# Fitting a nanobody to a bacterial Trm112 family protein

A protein surface that mixes greasy side chains with charged ones poses an awkward chemical problem: a binder has to cover the hydrocarbon closely without cutting off nearby charges and backbone groups from water, unless it offers them new partners. The site on this bacterial Trm112 family protein was of that kind, with leucines, an isoleucine and prolines among acidic residues, spread mainly over a helix and several loops. All structures and binding effects described here are computed estimates that only experiment could confirm.

Target sequence: MDRKLLDLLCSPDTRQPLSLLDSAGLEALNRAIAAGTVRKADGSTLAQPLREALVSRDRKQVFRVEDGIPVLLAEEAIDSSQVADFPAR

Starting nanobody: QVQLVESGGGLVQAGGTLKLSCAASGSIDSFDVMAWYRQAPGKQRELVASIILDISINYADSVKGRFTISKDNAENTLYLRMNSLKPEDTAVYYCKAGNLYALQGYYYWGQGTQVTVSS

Backbone model:
């Protein structure tokens, strides 16, 4: 993702700065997605592994990136508490 | 309500050049995201190039150095200049526009324009 773009991104509801989810966090999230235990804020279940994601500064929210395009809707937010052993920074 | 209409496709020999246009019925300035996608027969639709917030331009690895995305706000048109075309570039090319902080299903798509590259 372009650094200039990344520097402008914030959570749609909390306004926290967003950064790229690190590889450890992405792997943990993808394991939970494969297990079928991850839901978006709208209640729907994620079924596809992610190649790239954004995480809030407090690491409570994750947002998908599709084709390098961030999906920044509050109802698309992923609560990281659903991910067992989600890595701390 | 926005309509996107692609044009400029056609048949071209390998090594050739085409310039695709996507005319918008609304103001192109109102979109945070504009992109070109393509779908080859039997394949999934894939990103070719994107412009995000007029500051981030991205290309698929397969087209880097050959394709150039641009937009002209005065003409309300998004462009894709395609140089050094290859048979594997054969696909229907689609224009996409929308905003980063929009509801699901918020993106507009054009009808597509066929590009065929003969060997």
């Amino acid at each position: 993702m372009d650094r200039k773009l990344l520097d402008l991104l914030c959570s749609p509801d909390t306004r926290q700065p967003l950064s790229l989810l690190d590889s450890a966090g992405l792997e943990a999230l993808n394991r939970a997605i494969a297990a079928g235990t991850v839901r978006k804020a709208d209640g729907s279940t994620l079924a596809q592994p992610l190649r790239e994601a954004l995480v809030s500064r407090d690491r409570k929210q994750v947002f998908r990136v599709e084709d390098g395009i961030p999906v920044l809707l509050a109802e698309e937010a992923i609560d990281s508490s659903q991910v067992a052993d989600f890595p701390a920074r | 309500q926005v309509q996107l209409v692609e044009s400029g496709g056609g048949l071209v020999q390998a090594g050739g050049t085409l310039k695709l246009s996507c005319a918008a019925s609304g103001s192109i300035d109102s979109f945070d995201v504009m992109a070109w996608y393509r779908q080859a027969p039997g394949k999934q639709r894939e990103l070719v190039a994107s412009i995000i917030l007029d500051i981030s331009i991205n290309y698929a690895d397969s087209v880097k150095g050959r394709f150039t995305i641009s937009k002209d706000n005065a003409e309300n048109t998004l462009y894709l200049r395609m140089n050094s075309l290859k048979p594997e570039d054969t696909a229907v090319y689609y224009c996409k526009a929308g905003n980063l902080y929009a509801l699901q299903g918020y993106y507009y798509w054009g009808q597509g324009t066929q590009v065929t590259v003969s060997s």

Numbering runs sequentially along each chain and follows no antibody scheme. Every edit was made in the nanobody, on the best design so far, called the parent.

In the starting model, the binder's CDR2 faced the target's N-terminal region: Ile52, Leu53 and Ser56 lay against target Leu5, and Ile55 against Lys4. Binder Val33 and Ile52 shared target Ile69, while framework Tyr37 and Leu47 met target Asp67, the tyrosine with a hydrogen bond. From CDR3, Leu100 rested on target Pro70, and Tyr101 lay against target Pro12 and Leu72 and hydrogen-bonded to the backbone of Cys10.

## p.Ile52Arg/p.Tyr101Phe

The call on p.Ile52Arg/p.Tyr101Phe was strongly unfavorable for predicted binding, and the parent stayed. No reliable complex emerged. Arginine brought a charge where binder Ile52 had touched target Leu5 and Ile69, while phenylalanine lacked the hydroxyl that presumably bonded to the target's Cys10 backbone. Either change could have been responsible.

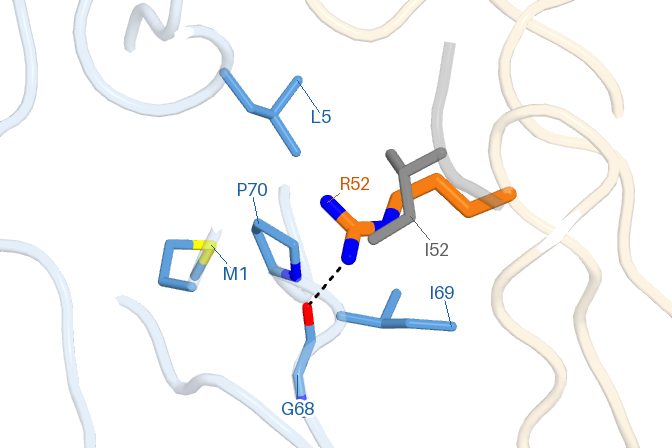
The p.Ile52Arg edit near target Leu5, Ile69 and Pro70, with the old side chain gray, the new one orange and target residues blue. These views use one predicted model apiece and draw its polar contacts as dashes; the discussion ignores those that don't recur across predictions.

## p.Ile52Leu/p.Ser56Thr/p.Tyr101Leu/p.Leu103Ile

It seemed that p.Ile52Leu/p.Ser56Thr/p.Tyr101Leu/p.Leu103Ile left predicted affinity lower, so it was dropped. Binder Leu52 kept both hydrophobic partners, but Thr56 only grazed target Asp2 and Leu5, and Ile103 remained peripheral. Leu101 gave up the tyrosine's hydrogen bond and its contacts with target Pro12 and Leu72. A new bond from binder Tyr107 to the target's Pro70 backbone apparently did not compensate.

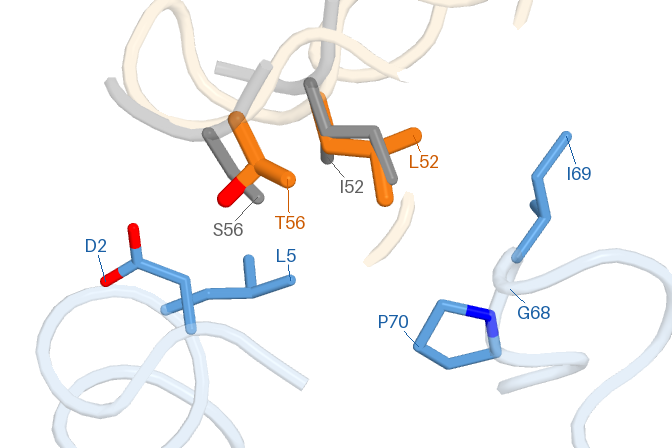
The p.Ile52Leu and p.Ser56Thr edits with target Asp2, Leu5 and Ile69.

## p.Leu100Gly

The p.Leu100Gly variant was predicted to bind far less avidly than the parent and was discarded. Glycine gained a main-chain hydrogen bond with target Leu72 but had no side chain to cover Pro70. Binder Tyr37 and Tyr101 also lost their hydrogen bonds, which suggests that this leucine helped seat the wider interface.

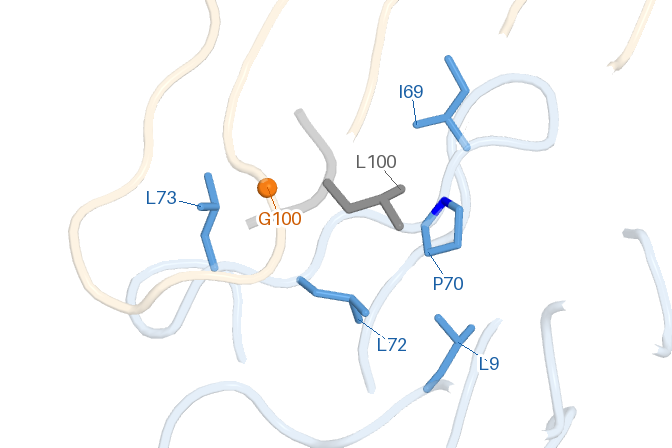
The p.Leu100Gly edit with target Ile69, Pro70 and Leu72.

## p.Ile55Val/p.Leu103Ser

Relative to the parent, p.Ile55Val/p.Leu103Ser probably bound better in the prediction, and it became the new parent. Binder Val55 kept target Lys4 and added Leu8, which binder Leu53 now reached too. The shorter side chain may have let CDR2 settle against the helix. Ser103 replaced a leucine that had hardly engaged the target, and its share of the gain could not be separated.

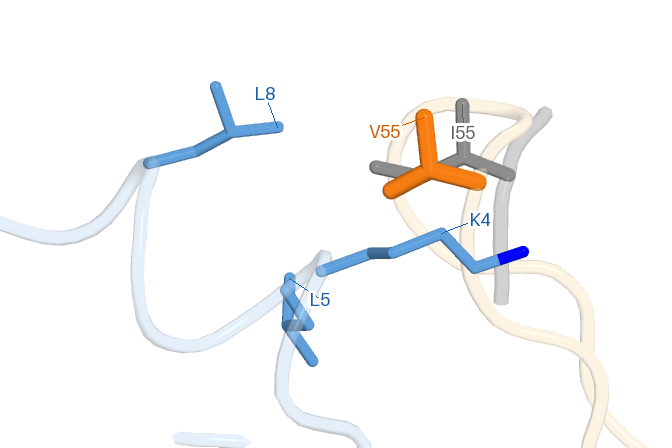
The p.Ile55Val edit with target Lys4, Leu5 and Leu8.

## p.Leu100Gly/p.Ser103Phe

For p.Leu100Gly/p.Ser103Phe, the computed verdict was strongly unfavorable, and the parent was kept. Removing the leucine again uncovered target Pro70, and again binder Tyr37 and Tyr101 lost their hydrogen bonds. Phe103 merely brushed target Pro12, offering little in return.

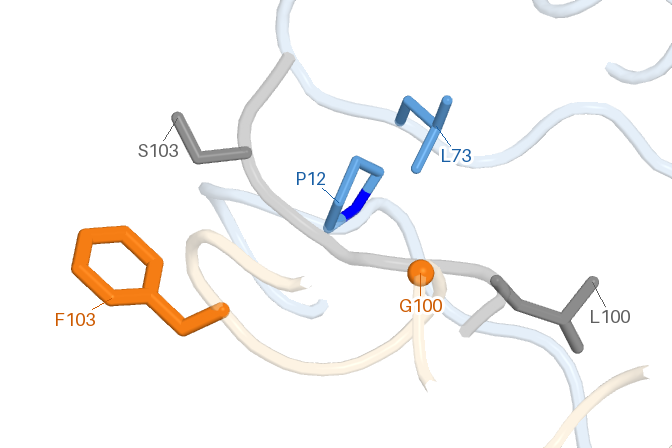
The p.Leu100Gly and p.Ser103Phe edits with target Pro12 and Leu73, the old binder laid onto the new pose.

## p.Met34Leu/p.Ser56Asn/p.Asn58Arg/p.Ala102Ile

With p.Met34Leu/p.Ser56Asn/p.Asn58Arg/p.Ala102Ile, predicted affinity appeared to rise, and all four edits were carried forward. Binder Asn58 had made no lasting contact, whereas the longer, positively charged arginine formed a salt bridge with target Glu52 and lay against Gly68. That was the likeliest source of the gain, though it was not isolated. Asn56 kept target Leu5 but let go of Asp2, Leu34 stayed off the interface, and Ile102 only skimmed target Leu73.

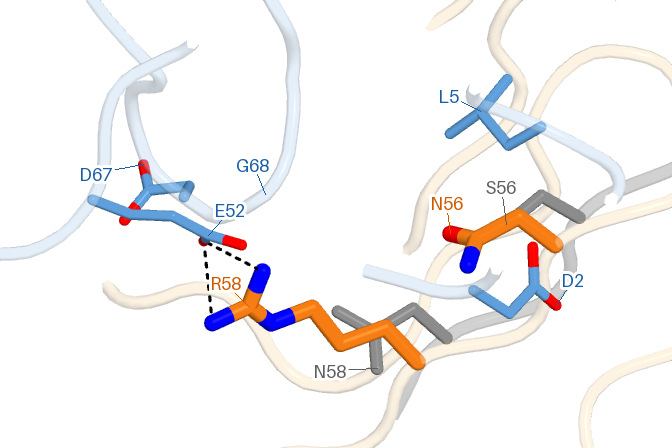
The p.Ser56Asn and p.Asn58Arg edits with target Asp2, Leu5, Glu52 and Gly68.

## p.Ile52Thr/p.Leu53Tyr

The p.Ile52Thr/p.Leu53Tyr variant was expected to bind much less avidly than the parent and went no further. It could not be placed on the target with confidence. The two original residues had together covered target Leu5, Leu8 and Ile69, a nonpolar patch that may have suited neither a small polar threonine nor a bulky tyrosine.

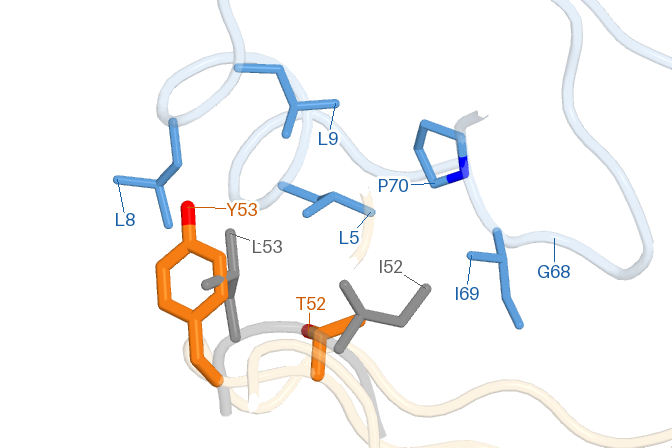
The p.Leu53Tyr and p.Ile52Thr edits laid onto the parent's pose, near target Leu5, Leu8 and Ile69.

## p.Ile52Leu/p.Arg58Pro

Against the parent, p.Ile52Leu/p.Arg58Pro was predicted to bind worse and was set aside. Binder Leu52 again preserved the contacts with target Leu5 and Ile69, but proline lost the salt bridge to target Glu52 and may have strained the binder's backbone. Tyr37 also lost its bond to target Asp67, although binder Asn56 gained one to the backbone of target Asp2.

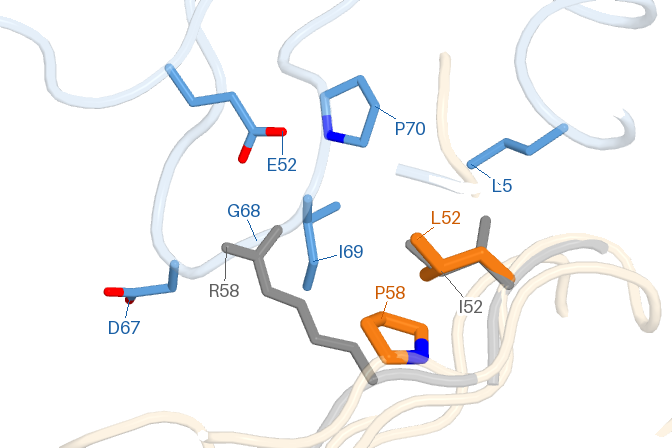
The p.Ile52Leu and p.Arg58Pro edits with target Leu5, Glu52, Gly68 and Ile69.

## p.Gln104His

The prediction for p.Gln104His came out unfavorable, so glutamine stayed. It had only lightly touched target Glu66, Ile69 and Val71, and histidine just as lightly touched Leu73. Binder Leu100 actually gained contact and a main-chain hydrogen bond with target Leu72, so the contacts did not explain the loss.

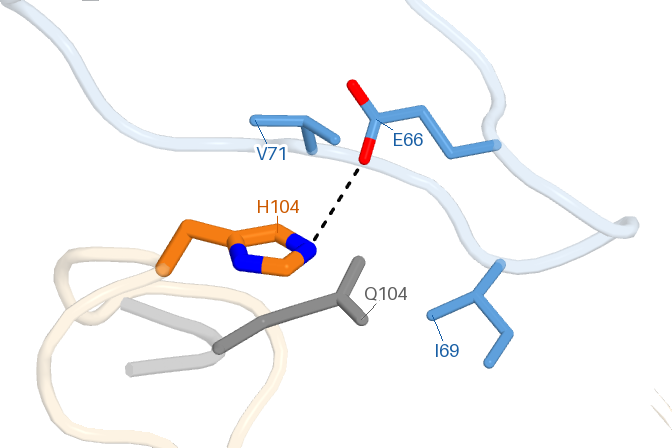
The p.Gln104His edit with target Glu66, Ile69 and Val71.

## p.Leu53Trp/p.Val55Leu

Modelled affinity seemed much lower with p.Leu53Trp/p.Val55Leu, and the parent stood. Tryptophan kept target Leu5 and Leu8 and added Leu9, but binder Leu55 lost the valine's close fit against target Lys4, Leu5 and Leu8. Binder Tyr37 also sat less closely on target Asp67. Enlarging both side chains may have pushed CDR2 out of position.

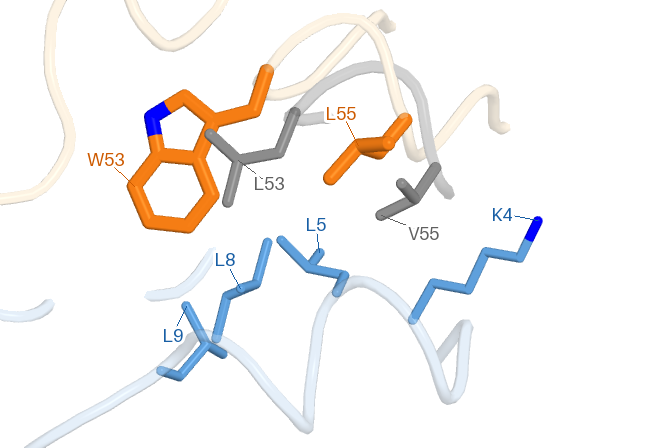
The p.Leu53Trp and p.Val55Leu edits with target Lys4, Leu5, Leu8 and Leu9.

## p.Val33Arg/p.Asn56Arg/p.Leu100Ile/p.Tyr101Arg

The p.Val33Arg/p.Asn56Arg/p.Leu100Ile/p.Tyr101Arg variant was predicted to bind far less avidly and was not kept. No dependable binding arrangement was found. The arginines replaced residues that had covered target Ile69, Leu5, Pro12 and Leu72, and isoleucine changed the shape facing Pro70. Acidic residues nearby probably could not offset placing charges on so much hydrocarbon.

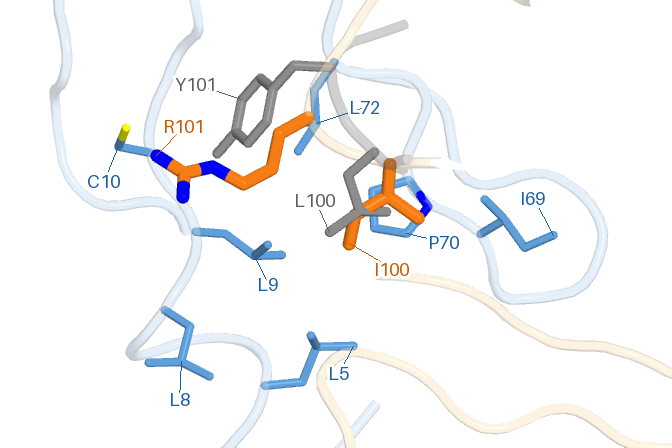
The p.Tyr101Arg and p.Leu100Ile edits laid onto the parent's pose, near target Cys10, Pro70 and Leu72.

## p.Leu53Val/p.Arg58Tyr/p.Leu100Tyr/p.Tyr101Leu

Compared with the parent, p.Leu53Val/p.Arg58Tyr/p.Leu100Tyr/p.Tyr101Leu was computed to bind much worse, and it was discarded. Its placement was too uncertain to read contacts from. The edits removed the charge that paired with target Glu52 and the tyrosine that bonded to Cys10, and resized both leucines facing the target helix and Pro70. No single edit could be blamed.

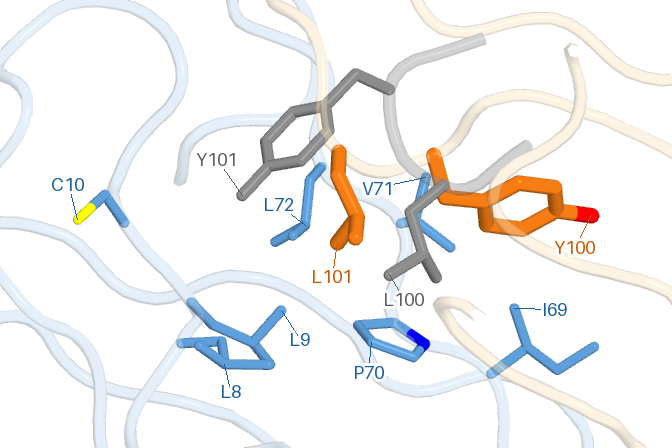
The p.Leu100Tyr and p.Tyr101Leu edits with target Cys10, Pro70 and Leu72.

## p.Gly105Ala

The call on p.Gly105Ala was favorable for predicted binding, and this design became the parent. Neither residue made steady contact with the target, so the effect was presumably indirect: alanine allows fewer backbone conformations and may have steadied CDR3. Elsewhere, binder Asn56 gained contact with target Asp2 and a hydrogen bond to its backbone, while binder Val55 released target Leu8.

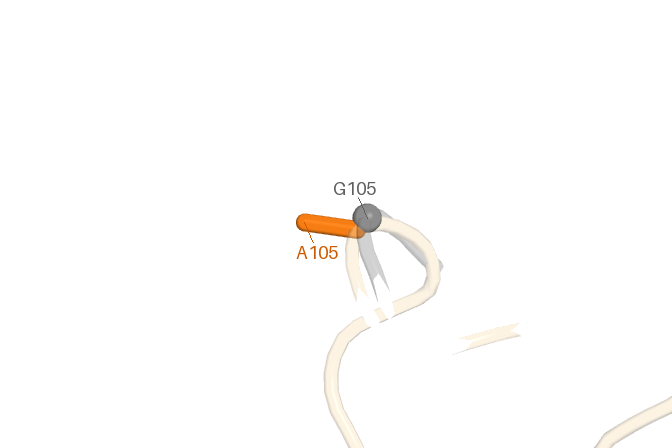
The p.Gly105Ala edit, with no target residue close enough to be drawn.

## p.Asn56Ser/p.Arg58Asn/p.Ile102Tyr/p.Gln104Ser

It appeared that p.Asn56Ser/p.Arg58Asn/p.Ile102Tyr/p.Gln104Ser left predicted affinity far lower, and the parent remained. The first two edits restored starting residues, forfeiting the bond to the target's Asp2 backbone and the salt bridge to Glu52. Binder Tyr102 and Ser104 only grazed target Leu73. The result was consistent with those polar links mattering, though all four edits came together.

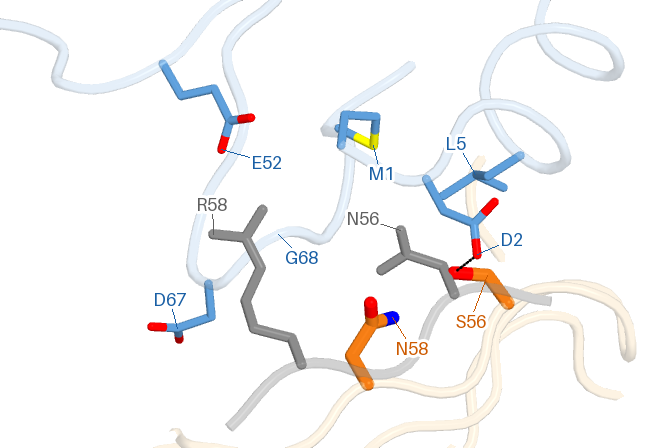
The p.Asn56Ser and p.Arg58Asn edits with target Asp2, Leu5, Glu52 and Gly68.

## p.Leu100Phe/p.Tyr101Ile

The p.Leu100Phe/p.Tyr101Ile variant was expected to bind much less avidly than the parent and was dropped. The modelling gave no trustworthy complex. Both replacements were hydrophobic, but phenylalanine may have been too bulky against target Pro70, and isoleucine had neither the ring nor the hydroxyl with which tyrosine had engaged target Cys10, Pro12 and Leu72.

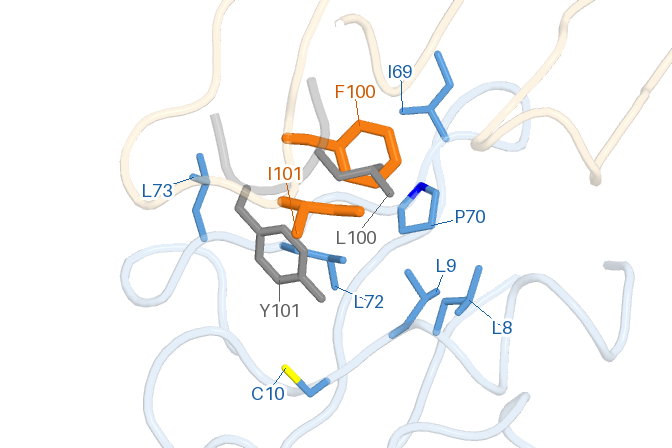
The p.Leu100Phe and p.Tyr101Ile edits laid onto the parent's pose, near target Cys10, Pro70 and Leu72.

## p.Tyr101Val/p.Ile102Tyr

Relative to the parent, p.Tyr101Val/p.Ile102Tyr was predicted to bind far worse and was not adopted. The short valine made only glancing contact with target Leu72 and Leu73, losing Cys10 and Pro12. Binder Tyr102 found no steady partner, so a tyrosine one position along did not stand in for the original. Binder Asn56 also lost its bond to target Asp2.

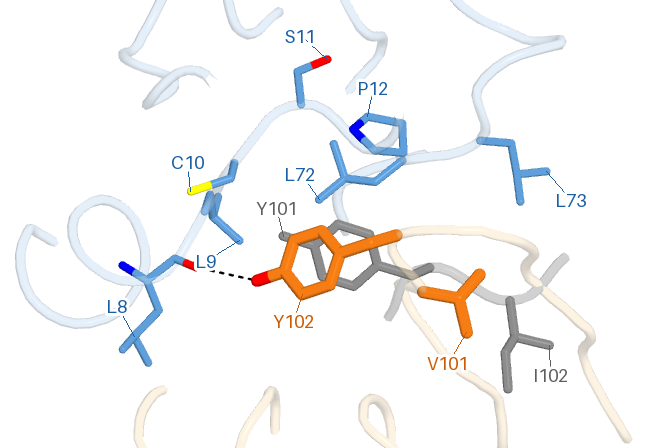
The p.Tyr101Val and p.Ile102Tyr edits with target Cys10, Pro12, Leu72 and Leu73.

## The resulting nanobody

The best design carried p.Met34Leu/p.Ile55Val/p.Ser56Asn/p.Asn58Arg/p.Ala102Ile/p.Leu103Ser/p.Gly105Ala. It was predicted to bind far better than the start, with a confidently modelled interface.

Final sequence: QVQLVESGGGLVQAGGTLKLSCAASGSIDSFDVLAWYRQAPGKQRELVASIILDVNIRYADSVKGRFTISKDNAENTLYLRMNSLKPEDTAVYYCKAGNLYISQAYYYWGQGTQVTVSS

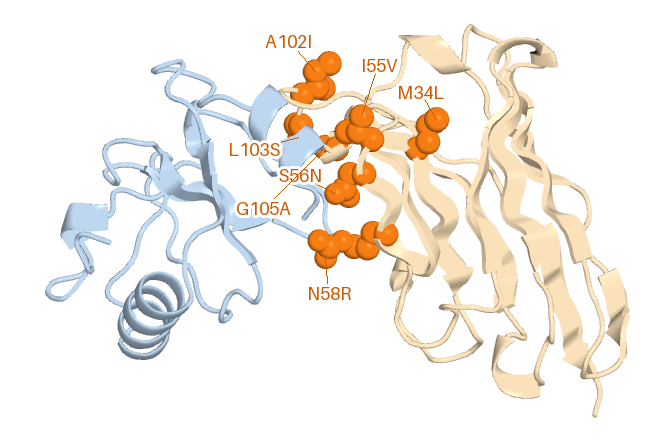
The whole final complex, with the target pale blue, the binder pale orange and side chains that differ from the start as orange spheres.

## What this target wants from a binder

The predictions favored modestly sized aliphatic side chains over the target's nonpolar center: binder Val33 and Ile52 on target Ile69, Ile52 and Leu53 on Leu5 with Leu53 extending to Leu8, Val55 beside Lys4, and Leu100 on Pro70. They also favored tyrosine at binder position 101, combining a ring against target Pro12 and Leu72 with a hydrogen bond to the Cys10 backbone. Every design that replaced Ile52, Leu53, Leu100 or Tyr101 fared worse, although only Leu100 was changed alone.

Around that center, the models favored specific polar partners: binder Arg58 for target Glu52, Asn56 for the Asp2 backbone, and Tyr37, supported by Leu47, for Asp67. Binder positions with little or no contact mattered too, with alanine preferred to glycine at 105 and glutamine to histidine at 104. The predictions argued against charges on the hydrophobic patch, extra bulk against the helix, stripping the side chain from position 100, and giving up the tyrosine at 101 or the salt bridge at 58.